Client: How does a small binder grip a helical surface where greasy side chains lie among polar and acidic ones? My target is a methyl-accepting chemotaxis protein from Campylobacterales, possibly just one domain.

Target: MIKFATDITDQVVRDEEKLKLISELAEQNDNLTQEGDSVIENTVQNIQNIAEMMSNSSNLVSSLNEQSEEIKNIIQTISDIADQTNLLALNAAIEAARAGDHGRGFAVVADEVRNLAERTGQSVNEITTTINSIRNVTAEVVQSIKDGLHGVNQSVDLAKDARECMEKIRNSSAQVAQAMQND

Starting minibinder: SSEIIDALLKLATENQEMIREVIETLEKVIAEGGLSEDDKKEAEEQLKAWKEMADENQAVLDKLKALESQ

Folding the sequences together gives this model.
Amino acid sequence: MIKFATDITDQVVRDEEKLKLISELAEQNDNLTQEGDSVIENTVQNIQNIAEMMSNSSNLVSSLNEQSEEIKNIIQTISDIADQTNLLALNAAIEAARAGDHGRGFAVVADEVRNLAERTGQSVNEITTTINSIRNVTAEVVQSIKDGLHGVNQSVDLAKDARECMEKIRNSSAQVAQAMQND
Amino acid sequence: SSEIIDALLKLATENQEMIREVIETLEKVIAEGGLSEDDKKEAEEQLKAWKEMADENQAVLDKLKALESQ
Repeated sequence: MIKFATDITDQVVRDEEKLKLISELAEQNDNLTQEGDSVIENTVQNIQNIAEMMSNSSNLVSSLNEQSEEIKNIIQTISDIADQTNLLALNAAIEAARAGDHGRGFAVVADEVRNLAERTGQSVNEITTTINSIRNVTAEVVQSIKDGLHGVNQSVDLAKDARECMEKIRNSSAQVAQAMQND
Repeated sequence: SSEIIDALLKLATENQEMIREVIETLEKVIAEGGLSEDDKKEAEEQLKAWKEMADENQAVLDKLKALESQ
């Protein structure tokens, strides 16, 4: 009789400890779910901040490309001026030939102008190469921004999946709590 | 970039100074006289062409200075 009563008492105590542990685990699960929701929310905010930074970078690169086009047009104008200067310097020989001794100073100036035009043309060619290199780098940056925005969009989708997962965990925990109340 | 704009400014400034020197020399040659009517007409056409080039080069300088301010 005493052993039988003791055996029932031990089972009741273990059952109460088991129910208490289940209740504590349910509370821990609720707290962990709340922390997970907060982490997901902070992650979504960070992703949105990154998208905004990438959009701003895209605008800056677009402005750089427009500046490069304007510089390229200016370079073409300077190249055209150098070509015209070279032609006009050759025609200045007419005045030097006409003037004889009076034209000797003008012939020297015409030669100096022609030399400057040739050096200007060479410098323009070198600067053109640099501008084209900048345009190529700019195109690569645009592609990197596009690739990064694709990654940002994938991260948004993953955050949505994580939020759905947390919702399923919350619903499962509620079902466990409801099942424990039925009896 | 700032270095490219500075290099173009230097080139355009040197061009403007040389164009101005040519214009002054042509004006002096025309004013001295002794040219035939045909030669004077050619010199005046050259003077006009150089003045137009001075205006084009000045527009380049103005554009480069505007870019430098950005």

Consultant: Generally, by covering the greasy parts without burying unpartnered polar groups. All structures and binding changes here are computed, not measured. Each step makes swaps in the binder and is compared with the best design so far.

Client: What does Gln46Asp do, in the binder's second helix?

Consultant: The starting design has no reliable pose, so Gln46's contacts are unknown. The modelled interface improves, and Asp46 stays. It sits near the target's Glu95, a like charge, which doesn't explain the gain.

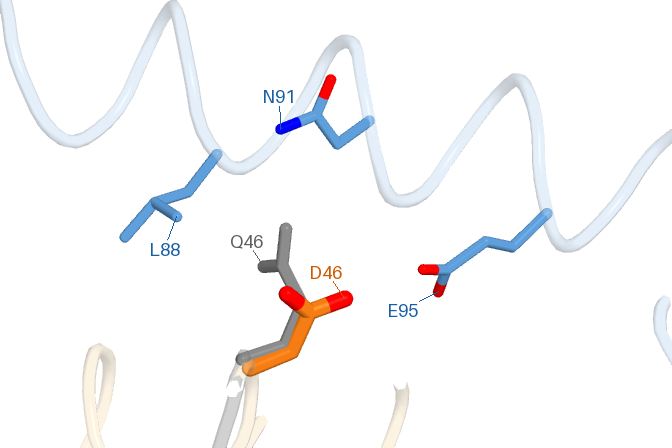
Gln46Asp near the target's Leu88, Asn91 and Glu95, with the old side chain gray, the new orange and target residues blue. Only one of the repeated predictions is pictured each time, with dashes for its possible hydrogen bonds; the text counts only contacts that most of the models share.

Client: And Leu8Tyr, in the first helix?

Consultant: Leu8 rests against the target's Ile75, Ile78 and Ile127. Computed binding drops sharply, and no dependable pose remains. A bulky ring with a hydroxyl probably fits this greasy cluster poorly.

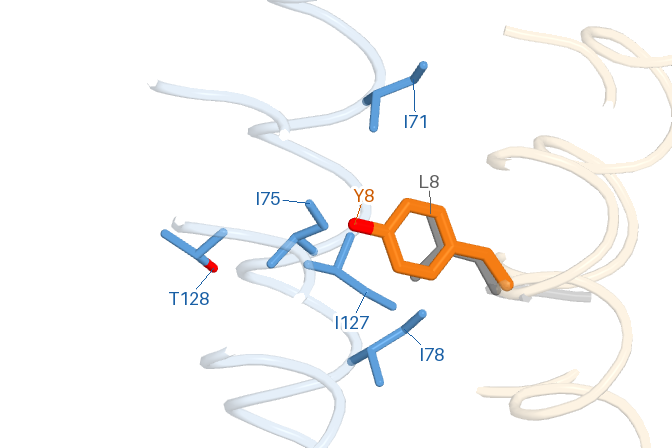
Leu8Tyr overlaid on the earlier pose, by the target's Ile75, Ile78 and Ile127.

Client: What about Leu8Phe, against those same isoleucines?

Consultant: The modelled interaction gets weaker, again with an uncertain pose. Phenylalanine has no hydroxyl, so the ring itself seems unwelcome. Leu8 remains.

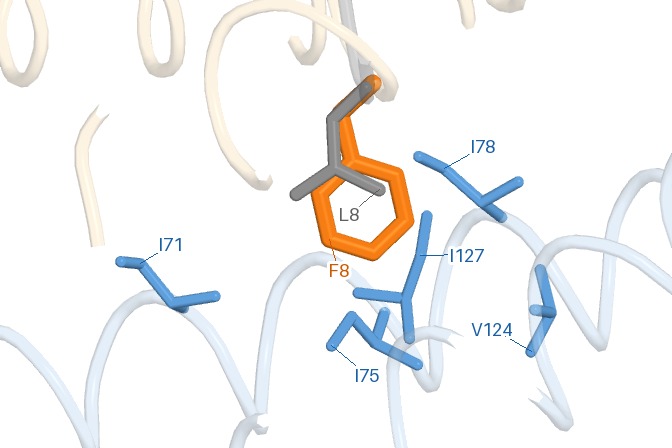
Leu8Phe overlaid on the earlier pose, by the target's Ile75, Ile78 and Ile127.

Client: How does Asn15Met fare?

Consultant: Asn15, on the first helix, hydrogen-bonds to the target's Thr120. The modelled interface deteriorates, leaving no trustworthy pose. Methionine cannot make that bond, which may matter at this stage.

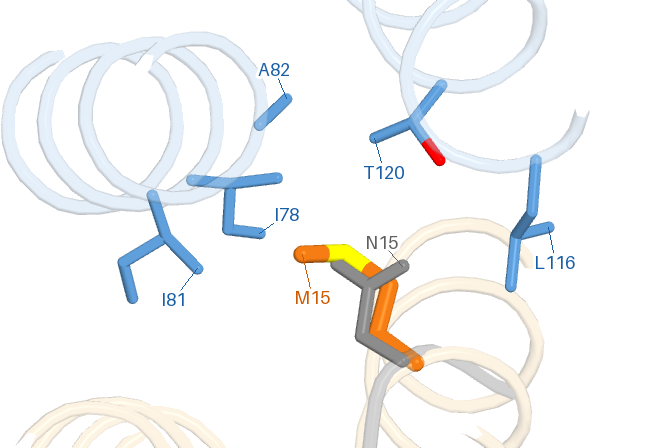
Asn15Met near the target's Leu116 and Thr120.

Client: And Asn15Leu, replacing the same partner of Thr120?

Consultant: Computed binding goes down, and the binder can't be placed reliably. Here leucine apparently fails to make up for the polar contact, so Asn15 stays.

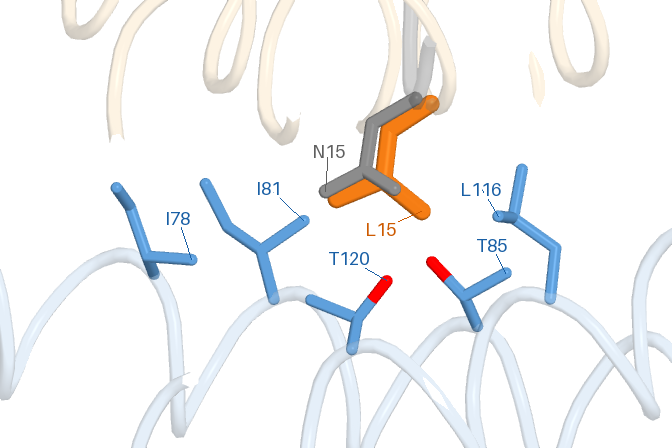
Asn15Leu near the target's Thr85, Leu116 and Thr120.

Client: What about Glu42Arg with Asp46Met?

Consultant: Both original acids lie on the second helix, near the target's acidic Glu95. The modelled interaction weakens and the pose becomes uncertain. Relieving repulsion would normally help, so charge alone doesn't explain this, and neither swap can be singled out.

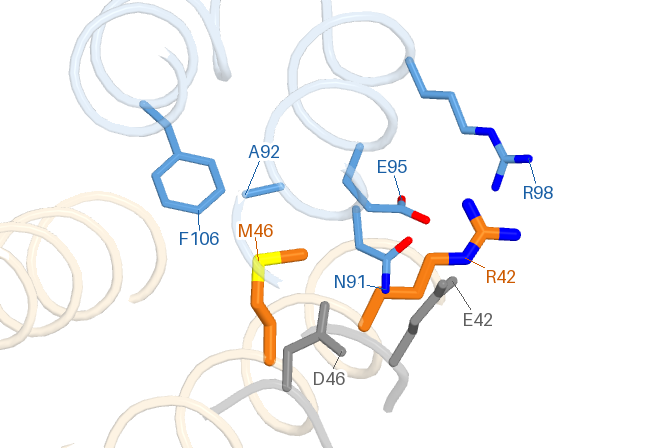
Glu42Arg and Asp46Met near the target's Glu95 and Arg98.

Client: What happens with Val29Tyr?

Consultant: Val29, late in the first helix, only grazes the target's His102. The modelled interface improves greatly, and Tyr29 is carried forward. It brushes Ala99 and His102; elsewhere, the binder's Glu42 settles against Glu95, and its Ser1 loses a hydrogen bond to the target's Gln67. Longer reach may help, though such light contacts hardly explain so large a gain.

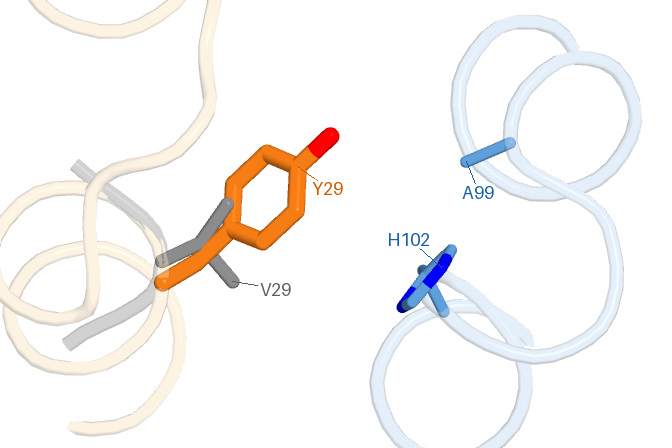
Val29Tyr beside the target's Ala99 and His102.

Client: And Asn15Leu together with Ile19His?

Consultant: Asn15 bonds to the target's Thr120, while nearby Ile19 has no consistent contact. Computed binding is essentially unchanged, and neither is kept. Leu15 meets the target's Leu116 and Thr120, and His19 hydrogen-bonds to Thr85. The binder's Leu11 gains contact with Thr120, while its Val22 loses contact with Val109. Gains and losses may cancel.

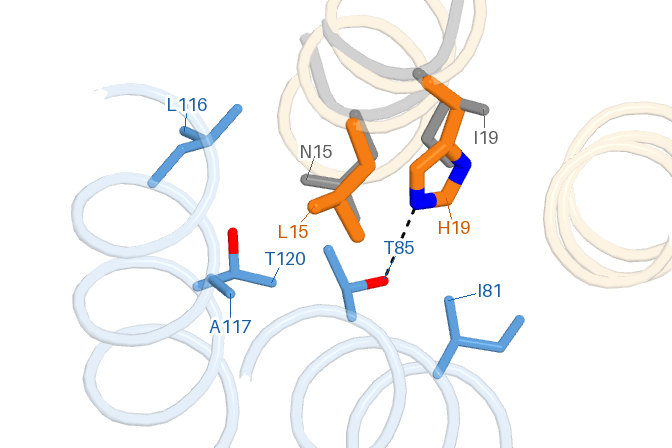
Asn15Leu and Ile19His near the target's Thr85, Leu116 and Thr120.

Client: What does Val22Ala do?

Consultant: Val22, midway along the first helix, leans on the target's Val109 and Val113. The modelled interaction holds steady. Ala22 merely skims Val109, suggesting that this packing contributes little. Val22 stays.

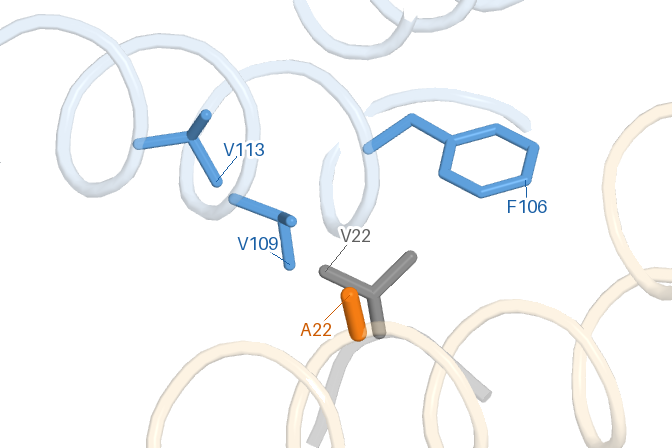
Val22Ala facing the target's Val109 and Val113.

Client: And Thr25Ala, a turn along?

Consultant: Thr25 lies against the target's Phe106. Computed binding hardly moves, so the swap is dropped. Alanine still reaches the ring, so the hydroxyl seems dispensable.

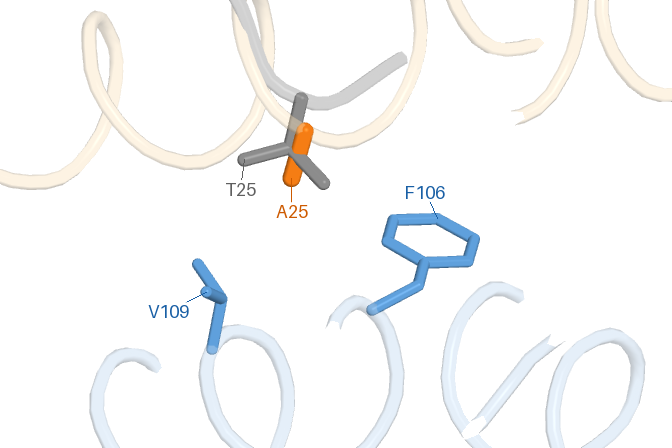
Thr25Ala beside the target's Phe106 and Val109.

Client: How about Met53Leu?

Consultant: Met53, on the second helix, nestles among the target's Ile81, Gln84, Thr85 and Leu88. The modelled interaction gets stronger, and Leu53 joins the best design so far. Its partners are the same; perhaps a branched, less flexible side chain fills the space more neatly.

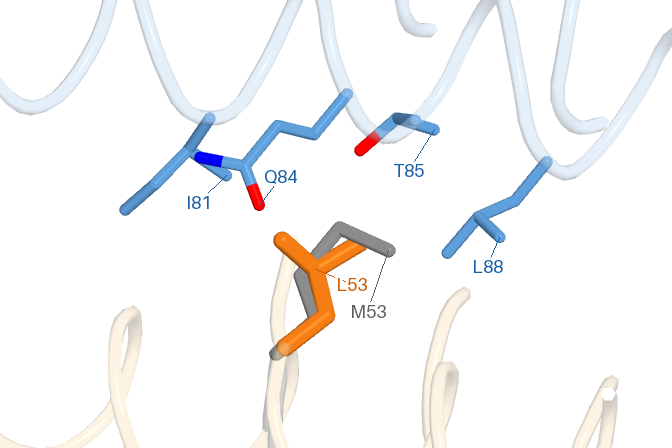
Met53Leu among the target's Ile81, Gln84, Thr85 and Leu88.

Client: And Trp50Phe, on the same helix?

Consultant: Trp50 covers the target's Thr85, Leu88, Ala89 and Val113. The modelled interface is about as good as before. Phe50 loses only Val113, so a smaller ring appears sufficient. Trp50 is retained.

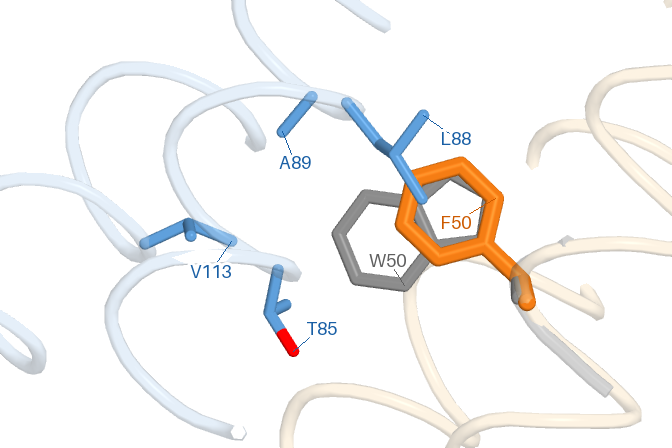
Trp50Phe by the target's Thr85, Leu88, Ala89 and Val113.

Client: What comes of Ala7Ile with Glu32Leu?

Consultant: On the first helix, Ala7 just reaches the target's Ile127, and Glu32 has no lasting contact. Computed binding falls steeply, and both are discarded. Ile7 presses against Ile127, while Leu32 still finds no partner. These contacts don't explain the loss, and either swap or both could be responsible.

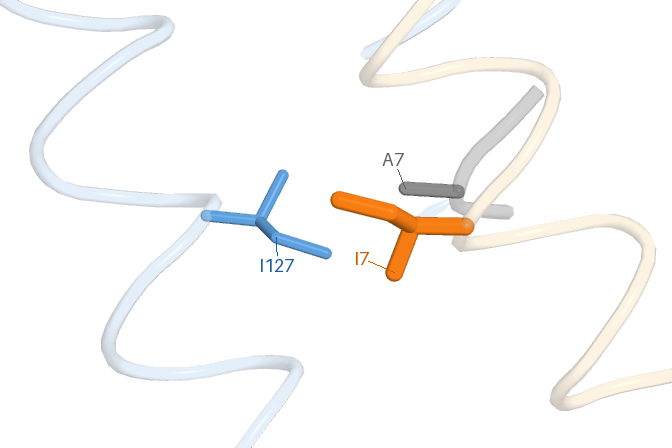
Ala7Ile beside the target's Ile127.

Client: How does Thr25Ala behave with Leu53 in place?

Consultant: Thr25 still rests on the target's Phe106. The modelled interaction is much the same. Ala25 now only brushes Phe106 and Val109, again suggesting an undemanding position. Thr25 stays.

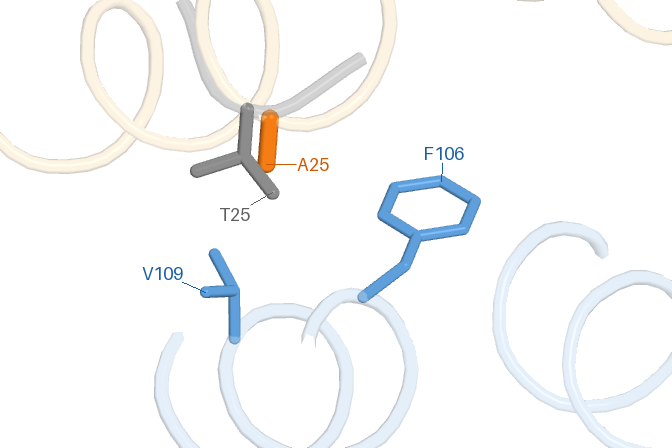
Thr25Ala near the target's Phe106 and Val109.

Client: What about Leu11Ile with Met18Gly?

Consultant: Both are on the first helix, Leu11 against the target's Ser123 and Met18 against Val113 and Leu116. Computed binding goes up, and both are kept. Ile11 contacts Thr120 as well as Ser123, while Gly18 scarcely meets methionine's former partners. Better packing or relieved crowding could be responsible, but neither swap is tested alone.

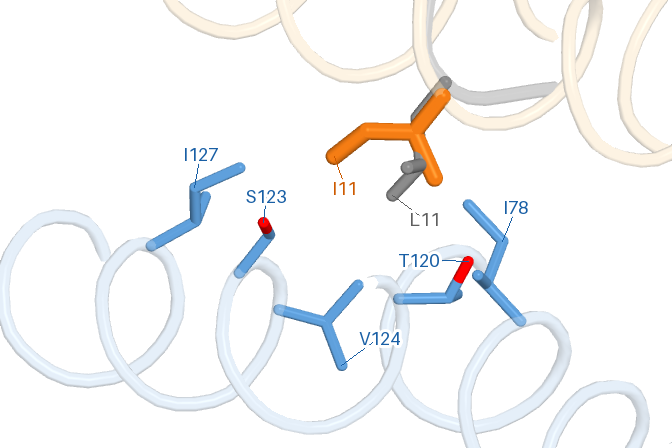
Leu11Ile near the target's Thr120, Ser123 and Ile127.

Client: And Glu56Ala?

Consultant: Glu56, on the second helix, sits against the target's Ile81. The modelled interface shows no real change, so Glu56 remains. Alanine keeps the contact, implying that the acidic tip adds little.

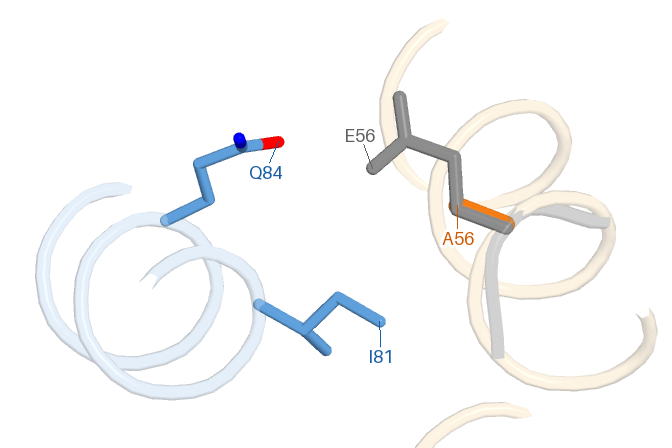
Glu56Ala near the target's Ile81 and Gln84.

Client: What does Asn15Leu do alone in this design?

Consultant: Asn15 still bonds to the target's Thr120. Computed binding stays level, and Asn15 is retained. Leu15 lies against the target's Thr85 and Leu116; the binder's Asn57 gains contact with Ile81, and its Asp46 is no longer close to Glu95. Leucine's earlier cost seems to depend on the surrounding design.

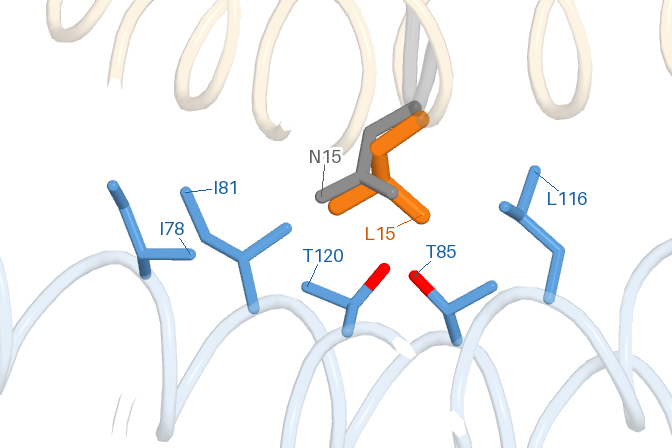
Asn15Leu near the target's Thr85, Leu116 and Thr120.

Client: And Trp50Phe in this background?

Consultant: Trp50 again spans the target's Thr85, Leu88, Ala89 and Val113. The modelled interaction is roughly unchanged, so Trp50 stays. Phe50 holds only Leu88, but the binder's Thr25 gains contact with Val109 and its Tyr29 with Phe106, possibly compensating.

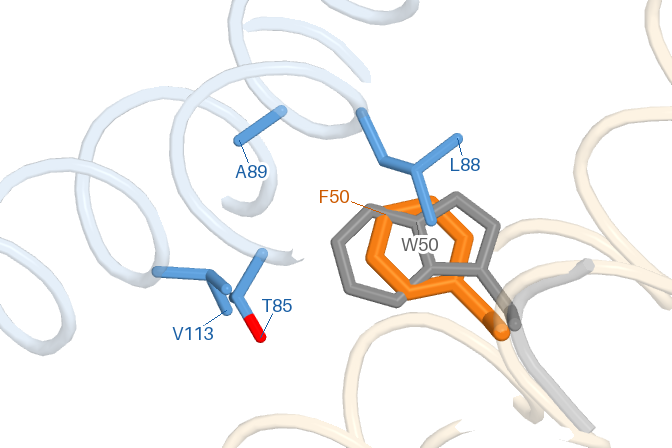
Trp50Phe near the target's Thr85, Leu88, Ala89 and Val113.

Client: Which design is best overall?

Consultant: The one carrying Leu11Ile, Met18Gly, Val29Tyr, Gln46Asp and Met53Leu. Its computed binding is far above the start's, and its pose is predicted with confidence.

Final design: SSEIIDALLKIATENQEGIREVIETLEKYIAEGGLSEDDKKEAEEDLKAWKELADENQAVLDKLKALESQ

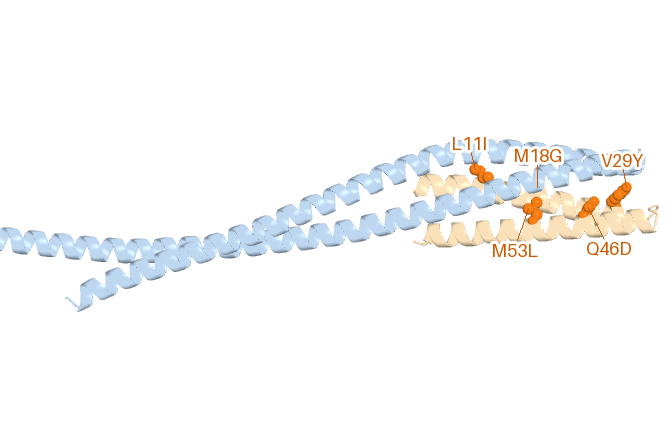
The final complex, target pale blue and binder pale orange, with side chains that differ from the start as orange spheres.

Client: So what does this target want?

Consultant: The predictions favor a long, mostly hydrophobic face across both binder helices. On the first, they favor leucine at 8 against the target's isoleucines, tyrosine at 29 against Ala99 and His102, and Ile11 paired with Gly18. The binder's Ile4 and Leu26 cover the target's Ile131 and Phe106, though neither is varied. Asn15 supplies a hydrogen bond to Thr120, with leucine tolerated only in later designs.

On the second helix, they favor leucine at 53 against the target's Ile81, Gln84 and Thr85, and accept tryptophan or phenylalanine at 50 over Leu88. Aspartate beats glutamine at 46 despite the nearby Glu95. Binder positions 22, 25 and 56 each tolerate alanine.

The predictions argue against aromatic rings at 8, methionine at 15 in the early design, and the pairs Glu42Arg with Asp46Met and Ala7Ile with Glu32Leu.